Side-chain replacements in a nanobody modelled against cytochrome c

The target was cytochrome c from a Chitinophagaceae bacterium.

Target sequence: MRFFYSIAISVVMISCNNSSGKQAGNKINPNIDAAGLYSMHCASCHKCDIDFTGPSLKGAADRWKDPELMYEFIRNPISVIQKDSYAAELQKKYKTVMIPSMLSREEIDAVLDYCNNQ

Starting nanobody, numbered sequentially rather than by an antibody scheme: EVQLVESGGGLVQPGGSLRLSCAASGRLFGLLFHGWYRQAPGKGRELVAGIYVRPPRKGYADSVKGRFTISRDNAKNTLYLQMNSLRPEDTAVYYCAFFGLVDGHTQPSFKVYWGQGTLVTVSS

Backbone model:
């Protein structure tokens, strides 16, 4: 009982919040129309909160072990399917091909933030 | 039934130019994303340049920005890739690819339609 209590508190507070170092420079640009980008680039295949033709976008960044592969996947899904097991699992599960979205990192971050708040 | 036909590949010296063409049926030309891919020996197929039809937006791989230009001619149902300042590392088979929702009997699906490829060799 005491071990759960002590370990959980110390691990959570120190490591996880600071581990967003890859996101440390990823402030959401308020001038990006995230809802518009989602509607134009993503909504035909994705919902924010449920699976559809593709997986839900809420929490999507956390499902990628390497965030750099997520950005590459969104811009070039076929190349990443050939080299990453998670991307290959997505292709196998949804049995369809994601259309490349030639969005910037800032735009991708804005869309994912939009979907995280839906 | 549905064909994408690339042309314009060949042997060119470094610094030279080529223009690739991809003729498509009108049905394919209405699809959502038109791209040029390339595959060098021993490597995977990579996206070089793309046009998203709705909204209209172009994108390029970092390795080709400023040297390659993608364009469409809607009257001819043709996708183009203008390749300038060619380098030996641009040597590859180049493919056009069209992504989108197509006719389905029981379920709509997103599919990729590939051309057969055109070889570009950049060599002295």
């Amino acid at each position: 009982m005491r071990f759960f209590y002590s370990i959980a508190i110390s691990v959570v507070m120190i490591s996880c919040n600071n581990s967003s170092g890859k996101q440390a420079g990823n402030k959401i640009n308020p001038n990006i129309d995230a809802a518009g980008l989602y509607s134009m680039h993503c909504a035909s295949c994705h919902k924010c909160d449920i699976d559809f033709t593709g997986p839900s976008l809420k929490g999507a960044a956390d499902r990628w072990k390497d965030p750099e592969l997520m950005y590459e996947f969104i811009r070039n899904p076929i190349s990443v399917i050939q080299k990453d097991s998670y991307a290959a699992e997505l292709q196998k599960k949804y049995k369809t091909v994601m259309i490349p979205s030639m969005l910037s990192r800032e735009e991708i971050d804005a869309v994912l933030d939009y979907c995280n708040n839906q | 039934e549905v064909q994408l036909v690339e042309s314009g590949g060949g042997l060119v010296q470094p610094g030279g130019s080529l223009r690739l063409s991809c003729a498509a049926s009108g049905r394919l030309f209405g699809l959502l994303f038109h791209g040029w891919y390339r595959q060098a020996p021993g490597k995977g197929r990579e996206l070089v340049a793309g046009i998203y039809v709705r909204p209209p937006r172009k994108g390029y791989a970092d390795s080709v920005k400023g040297r390659f230009t993608i364009s469409r001619d809607n009257a001819k149902n043709t996708l183009y890739l203008q390749m300038n300042s060619l380098r030996p590392e641009d040597t590859a088979v180049y493919y056009c690819a069209f992504f989108g929702l197509v006719d389905g009997h029981t379920q709509p699906s997103f599919k990729v339609y590939w051309g057969q490829g055109t070889l570009v060799t950049v060599s002295s």

All structures and outcomes were computed, not measured, and real binding may differ.

The first candidate, R57F+G59F+F99L, was inferior by the score to the starting design, which remained the baseline. In the binder's CDR2, R57 had formed a salt bridge with target E107, while F99 in CDR3 had covered target I78 and V97 through P100. The candidate could not be placed reliably, so the lost charge and smaller side chain at 99 were only plausible causes.

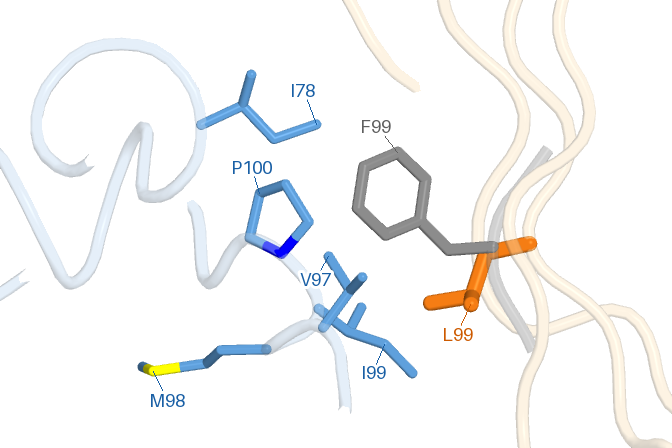
F99L laid onto the earlier pose beside target I78 and V97 to P100, with the old side chain gray, the new one orange and target residues blue. These views use one predicted model apiece and draw its polar contacts as dashes; the discussion ignores those that don't recur across predictions.

G100D+F110L, both in CDR3, left predicted binding essentially unchanged and was not retained. Binder position 100 had no persistent contact either way. L110 kept the backbone hydrogen bond to target T96 and the packing against I99, but no longer reached C45. The binder's R57 salt bridge also disappeared.

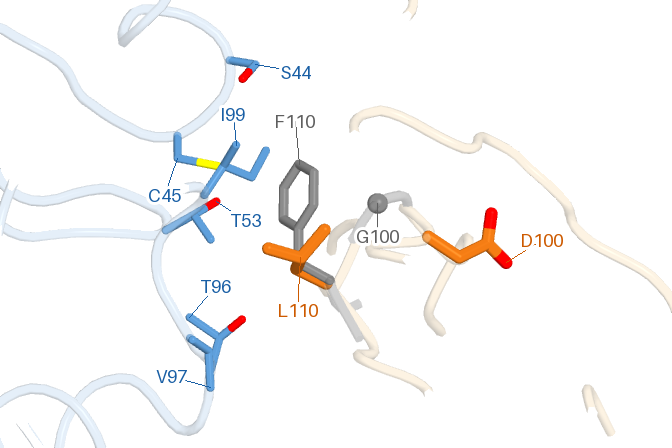
G100D+F110L with target S44, C45, T96 and I99.

With L101Q+F110V, predicted binding was much stronger, and this candidate became the baseline. In CDR3, L101 had made no lasting contact, whereas the Q101 amide hydrogen-bonded to target S44. V110 preserved the backbone bond to target T96 and lay against V97 and I99, a nonpolar surface suited to valine. Binder F33 and R57 also gained contact with target M102, which framework L47 lost. Neither replacement was tested alone.

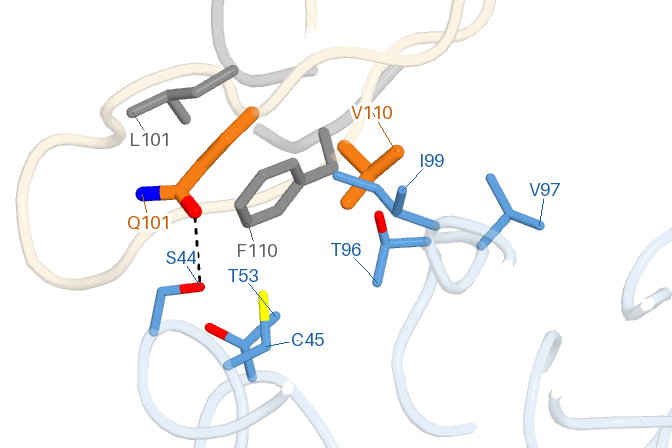
L101Q+F110V with target S44, T96, V97 and I99.

F99P+V110I was predicted to impair binding severely and was discarded. Binder F99 and V110 had together covered target V97 and I99, and no dependable pose emerged without them. Proline removes both the aromatic ring and a backbone hydrogen-bond donor, which may have disturbed the base of CDR3.

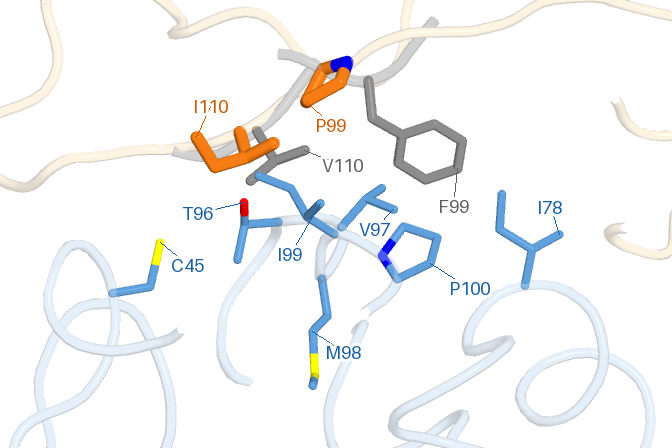
F99P+V110I with target I78 and T96 to P100.

The modelled interface improved with L32K+Y52V+P55T, and all three were carried forward. In CDR1, K32 kept leucine's contact with target I99 and added a hydrogen bond to S44, consistent with lysine's nonpolar stem and polar tip. In CDR2, Y52 had engaged target M40, H41 and I99, whereas the smaller V52 rested on S101 and M102. T55 only grazed target M40, against which proline had packed. The individual contributions were not separated.

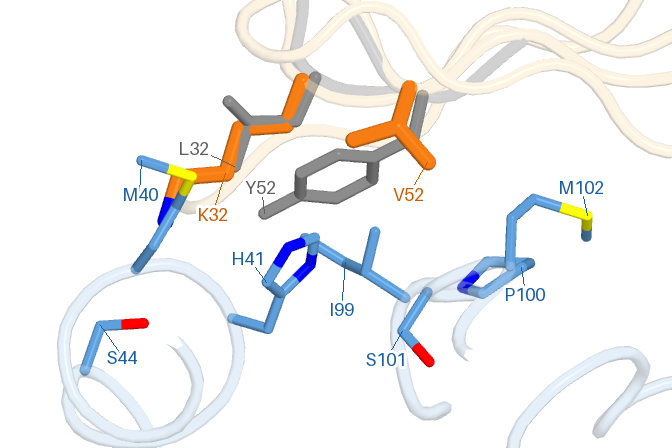
L32K+Y52V with target M40, H41, S44 and I99 to M102.

F33R+G59Y was far inferior by the score, so the baseline stood. F33 in CDR1 had lain against target I99, P100 and M102, a nonpolar patch probably ill suited to arginine, and tyrosine added bulk where binder G59 had skirted target R75 and M102. The model gave no trustworthy pose to support either explanation.

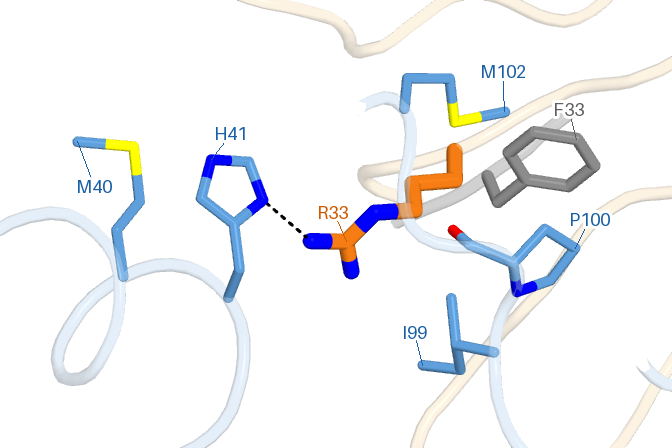
F33R with target I99, P100 and M102.

Predicted binding was reduced by G59S+F99M, which was set aside. Binder S59 gained a hydrogen bond to target R75 and contact with M102. However, M99 lacked phenylalanine's contact with target V97, and binder Q107 stopped packing against target T53. A flexible chain may have covered this surface less well than a flat ring.

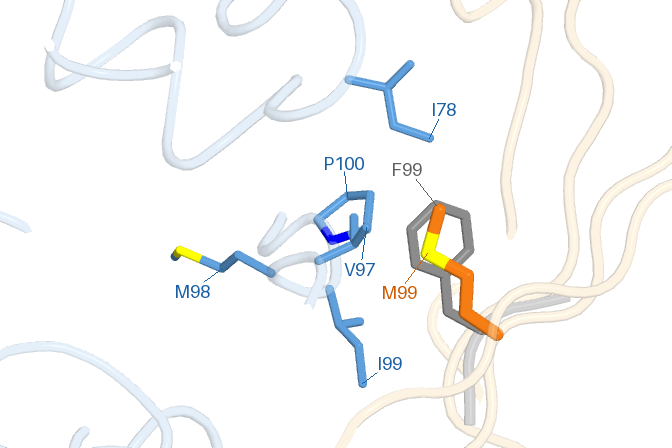
F99M with target I78 and V97 to P100.

F99Y+Q101A gave weaker predicted binding and was not adopted. Binder Y99 stayed on target V97, I99 and P100 but lost I78, perhaps because its hydroxyl was poorly accommodated. Alanine could not supply the hydrogen bond from binder Q101 to target S44. Either loss could have mattered.

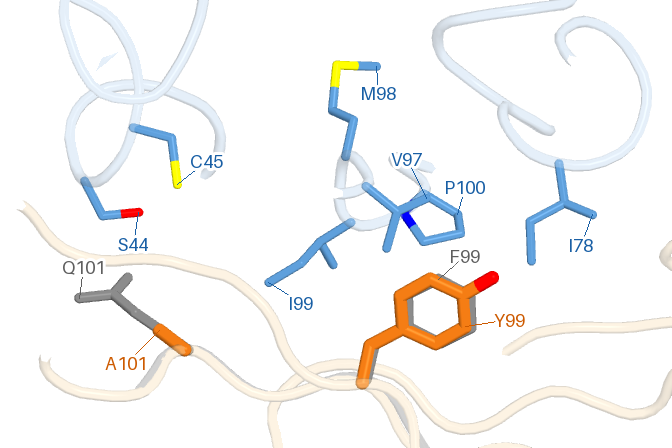
F99Y+Q101A with target S44, I78 and V97 to P100.

With F33M+G59M, the modelled interface deteriorated sharply, and the baseline was kept. Binder M33 touched the same target residues as phenylalanine, and M59 reached target M102, so the local contacts did not explain the result. Elsewhere, binder K32, V52 and F99 lost contact with target I99, S101 and V97, respectively, suggesting a wider shift in fit.

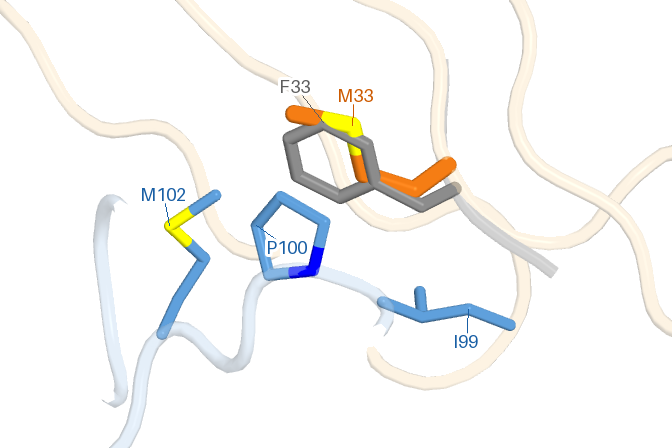
F33M with target I99, P100 and M102.

G59F+V112N greatly reduced predicted binding and was dropped. In CDR3, V112 had only brushed target V97, whereas N112 hydrogen-bonded to its backbone and to T96. Binder F59 settled against target M102, while V52 lost both S101 and M102. The added ring may have displaced this neighbor, at a cost the new bonds did not offset.

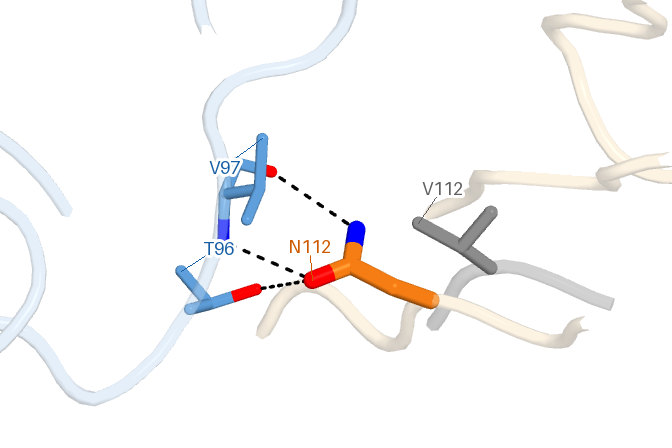
V112N with target T96 and V97.

R57E+Q107H+S109L was predicted to impair binding and was not kept. Binder R57 had contacted target M102 and L103 and paired with E107; glutamate instead put a negative charge near that carboxylate, a likely source of repulsion. In CDR3, H107 still lay against target F52 and T53 but lacked glutamine's hydrogen bond to the F52 backbone. Binder L109 added packing against target T96.

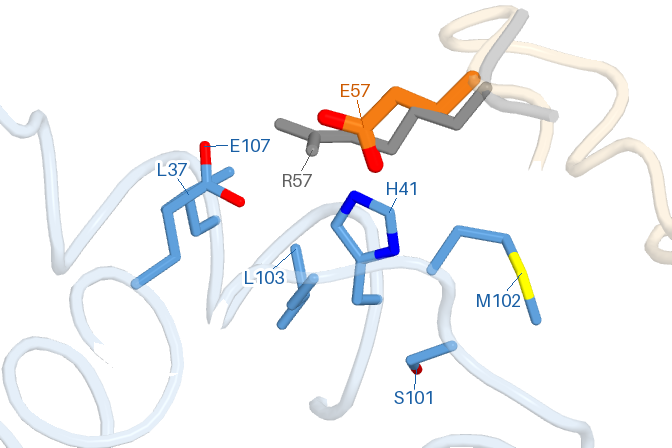
R57E with target H41, M102, L103 and E107.

For F29D+F99Y+Q101R, predicted binding was weaker, leaving the baseline in place. Position 29 in CDR1 made no stable contact before or after. As in the earlier tyrosine candidate, binder Y99 lost target I78, and the hydrogen bond to target S44 disappeared, with R101 only grazing that serine. The two losses again could not be told apart.

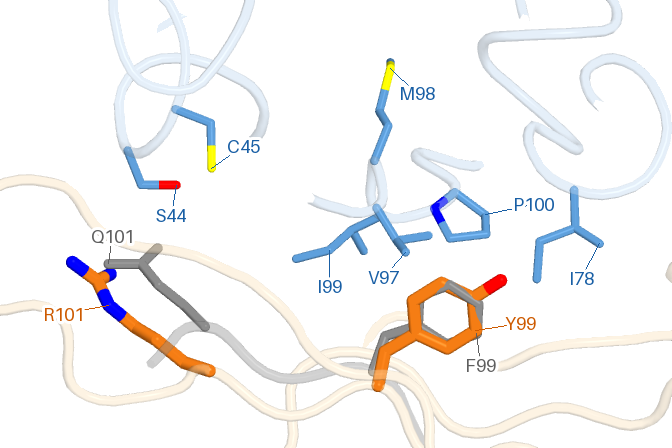
F99Y+Q101R with target S44, I78 and V97 to P100.

D103L+S109R, both in CDR3, was about equal by the score and was not carried forward. Neither residue at binder position 103 engaged the target consistently. S109 had lightly touched target T53 and T96, while the longer R109 hydrogen-bonded to the backbone of target Y94, without evident net benefit.

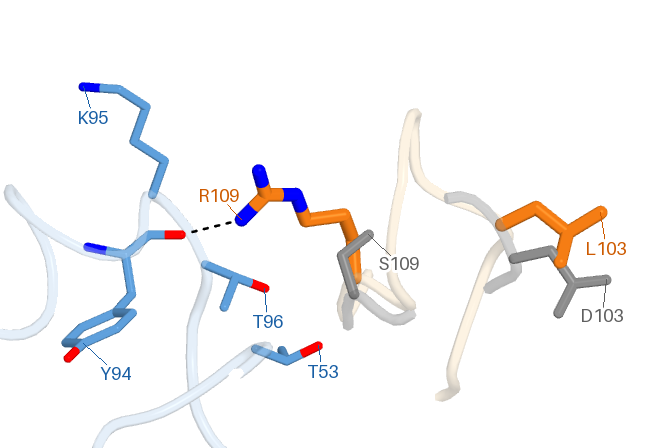
D103L+S109R with target T53 and Y94 to T96.

The modelled interface deteriorated with F33Y+G59D, which was rejected. Binder D59 formed a salt bridge with target R75, which glycine had scarcely reached. However, Y33 lost target I99 while keeping P100 and M102, and binder V52, Q107 and W114 lost packing against target S101, T53 and I78, respectively. The complementary charge apparently did not make up for the poorer fit.

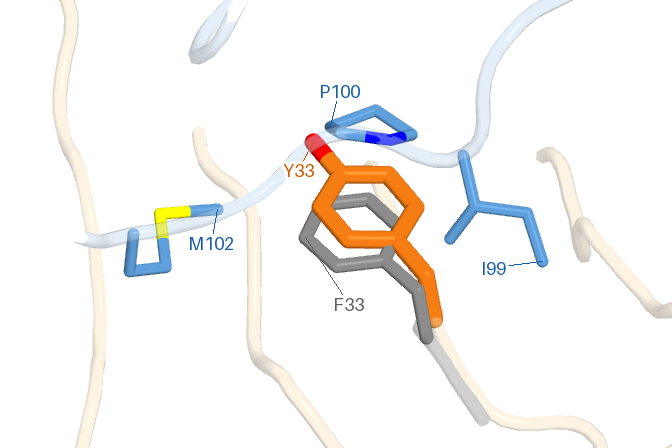
F33Y with target I99, P100 and M102.

H34V+Q107R was superior by the score and became the baseline. Position 34 in CDR1 had no persistent target contact with either side chain. Binder R107 retained glutamine's packing against target F52 and the hydrogen bond to its backbone, but not the contact with T53. Binder F33, F99 and W114 also lost some packing, so the contacts did not account for the gain.

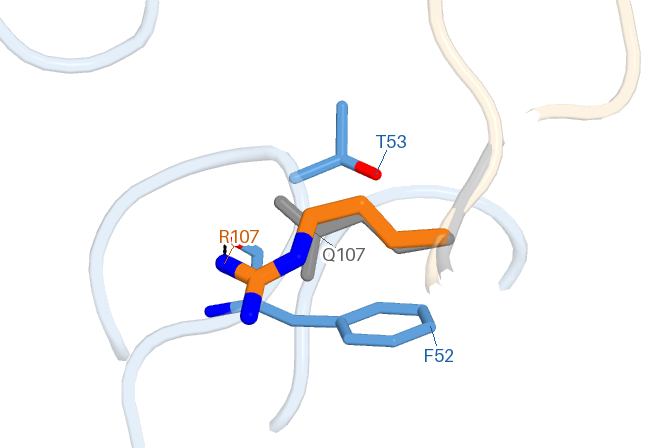
Q107R with target F52 and T53.

G59T+S109D reduced predicted binding and was not retained. Binder T59 packed against target M102 and D109 hydrogen-bonded to target T96, where the previous residues had made only glancing contact. These additions did not explain the decline, although it matched every other candidate that replaced G59.

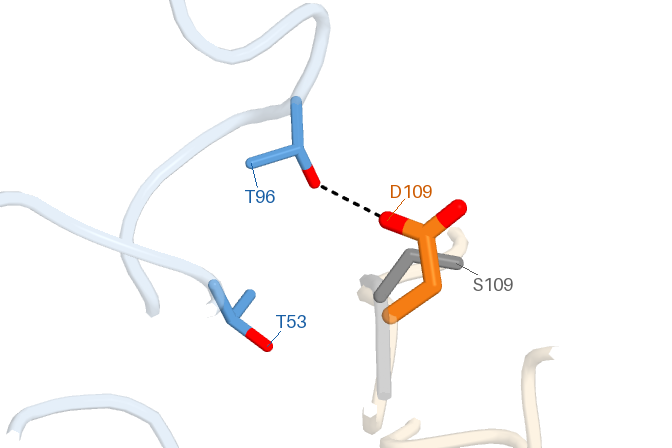
S109D with target T53 and T96.

The best design overall carried L32K+H34V+Y52V+P55T+L101Q+Q107R+F110V. Its interface was modelled with confidence, and its predicted binding was much stronger than that of the starting nanobody.

Final sequence: EVQLVESGGGLVQPGGSLRLSCAASGRLFGLKFVGWYRQAPGKGRELVAGIVVRTPRKGYADSVKGRFTISRDNAKNTLYLQMNSLRPEDTAVYYCAFFGQVDGHTRPSVKVYWGQGTLVTVSS

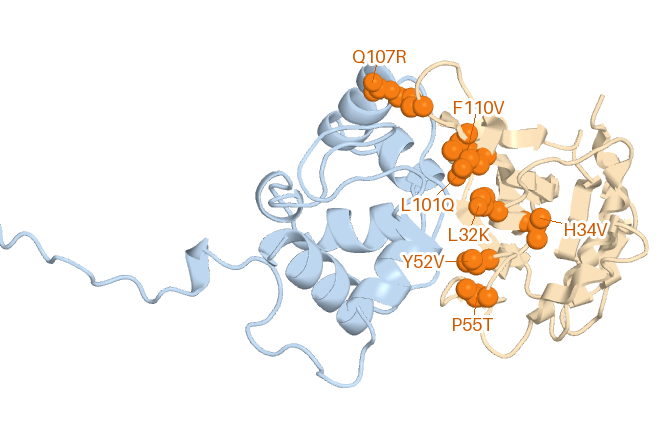
The final complex, with the target pale blue, the binder pale orange and side chains differing from the start as orange spheres.

Taken together, the predictions favored nonpolar coverage of target I78, V97, I99, P100 and M102, supplied by the binder's phenylalanines at 33 and 99, compact valines at 52, 110 and 112, and framework Y37. Around this core they favored polar partners: binder Q101 for target S44, a positive R57 for target E107, and R107 for the backbone of target F52. The binder backbone at R45, P108 and V110 added hydrogen bonds to target Q82, T53 and T96, respectively, while binder K32 lay against target I99, and R54 and T55 against target M40.

The predictions disfavored every candidate that replaced binder F33, R57, G59, F99 or the acquired Q101, although these replacements always came in combination with others. They therefore argued for keeping both phenylalanines, avoiding a negative charge beside target E107, and leaving glycine next to target R75 and M102, where even a small side chain may disturb the fit. New hydrogen bonds or salt bridges were not enough to improve predicted binding in candidates that gave up these features.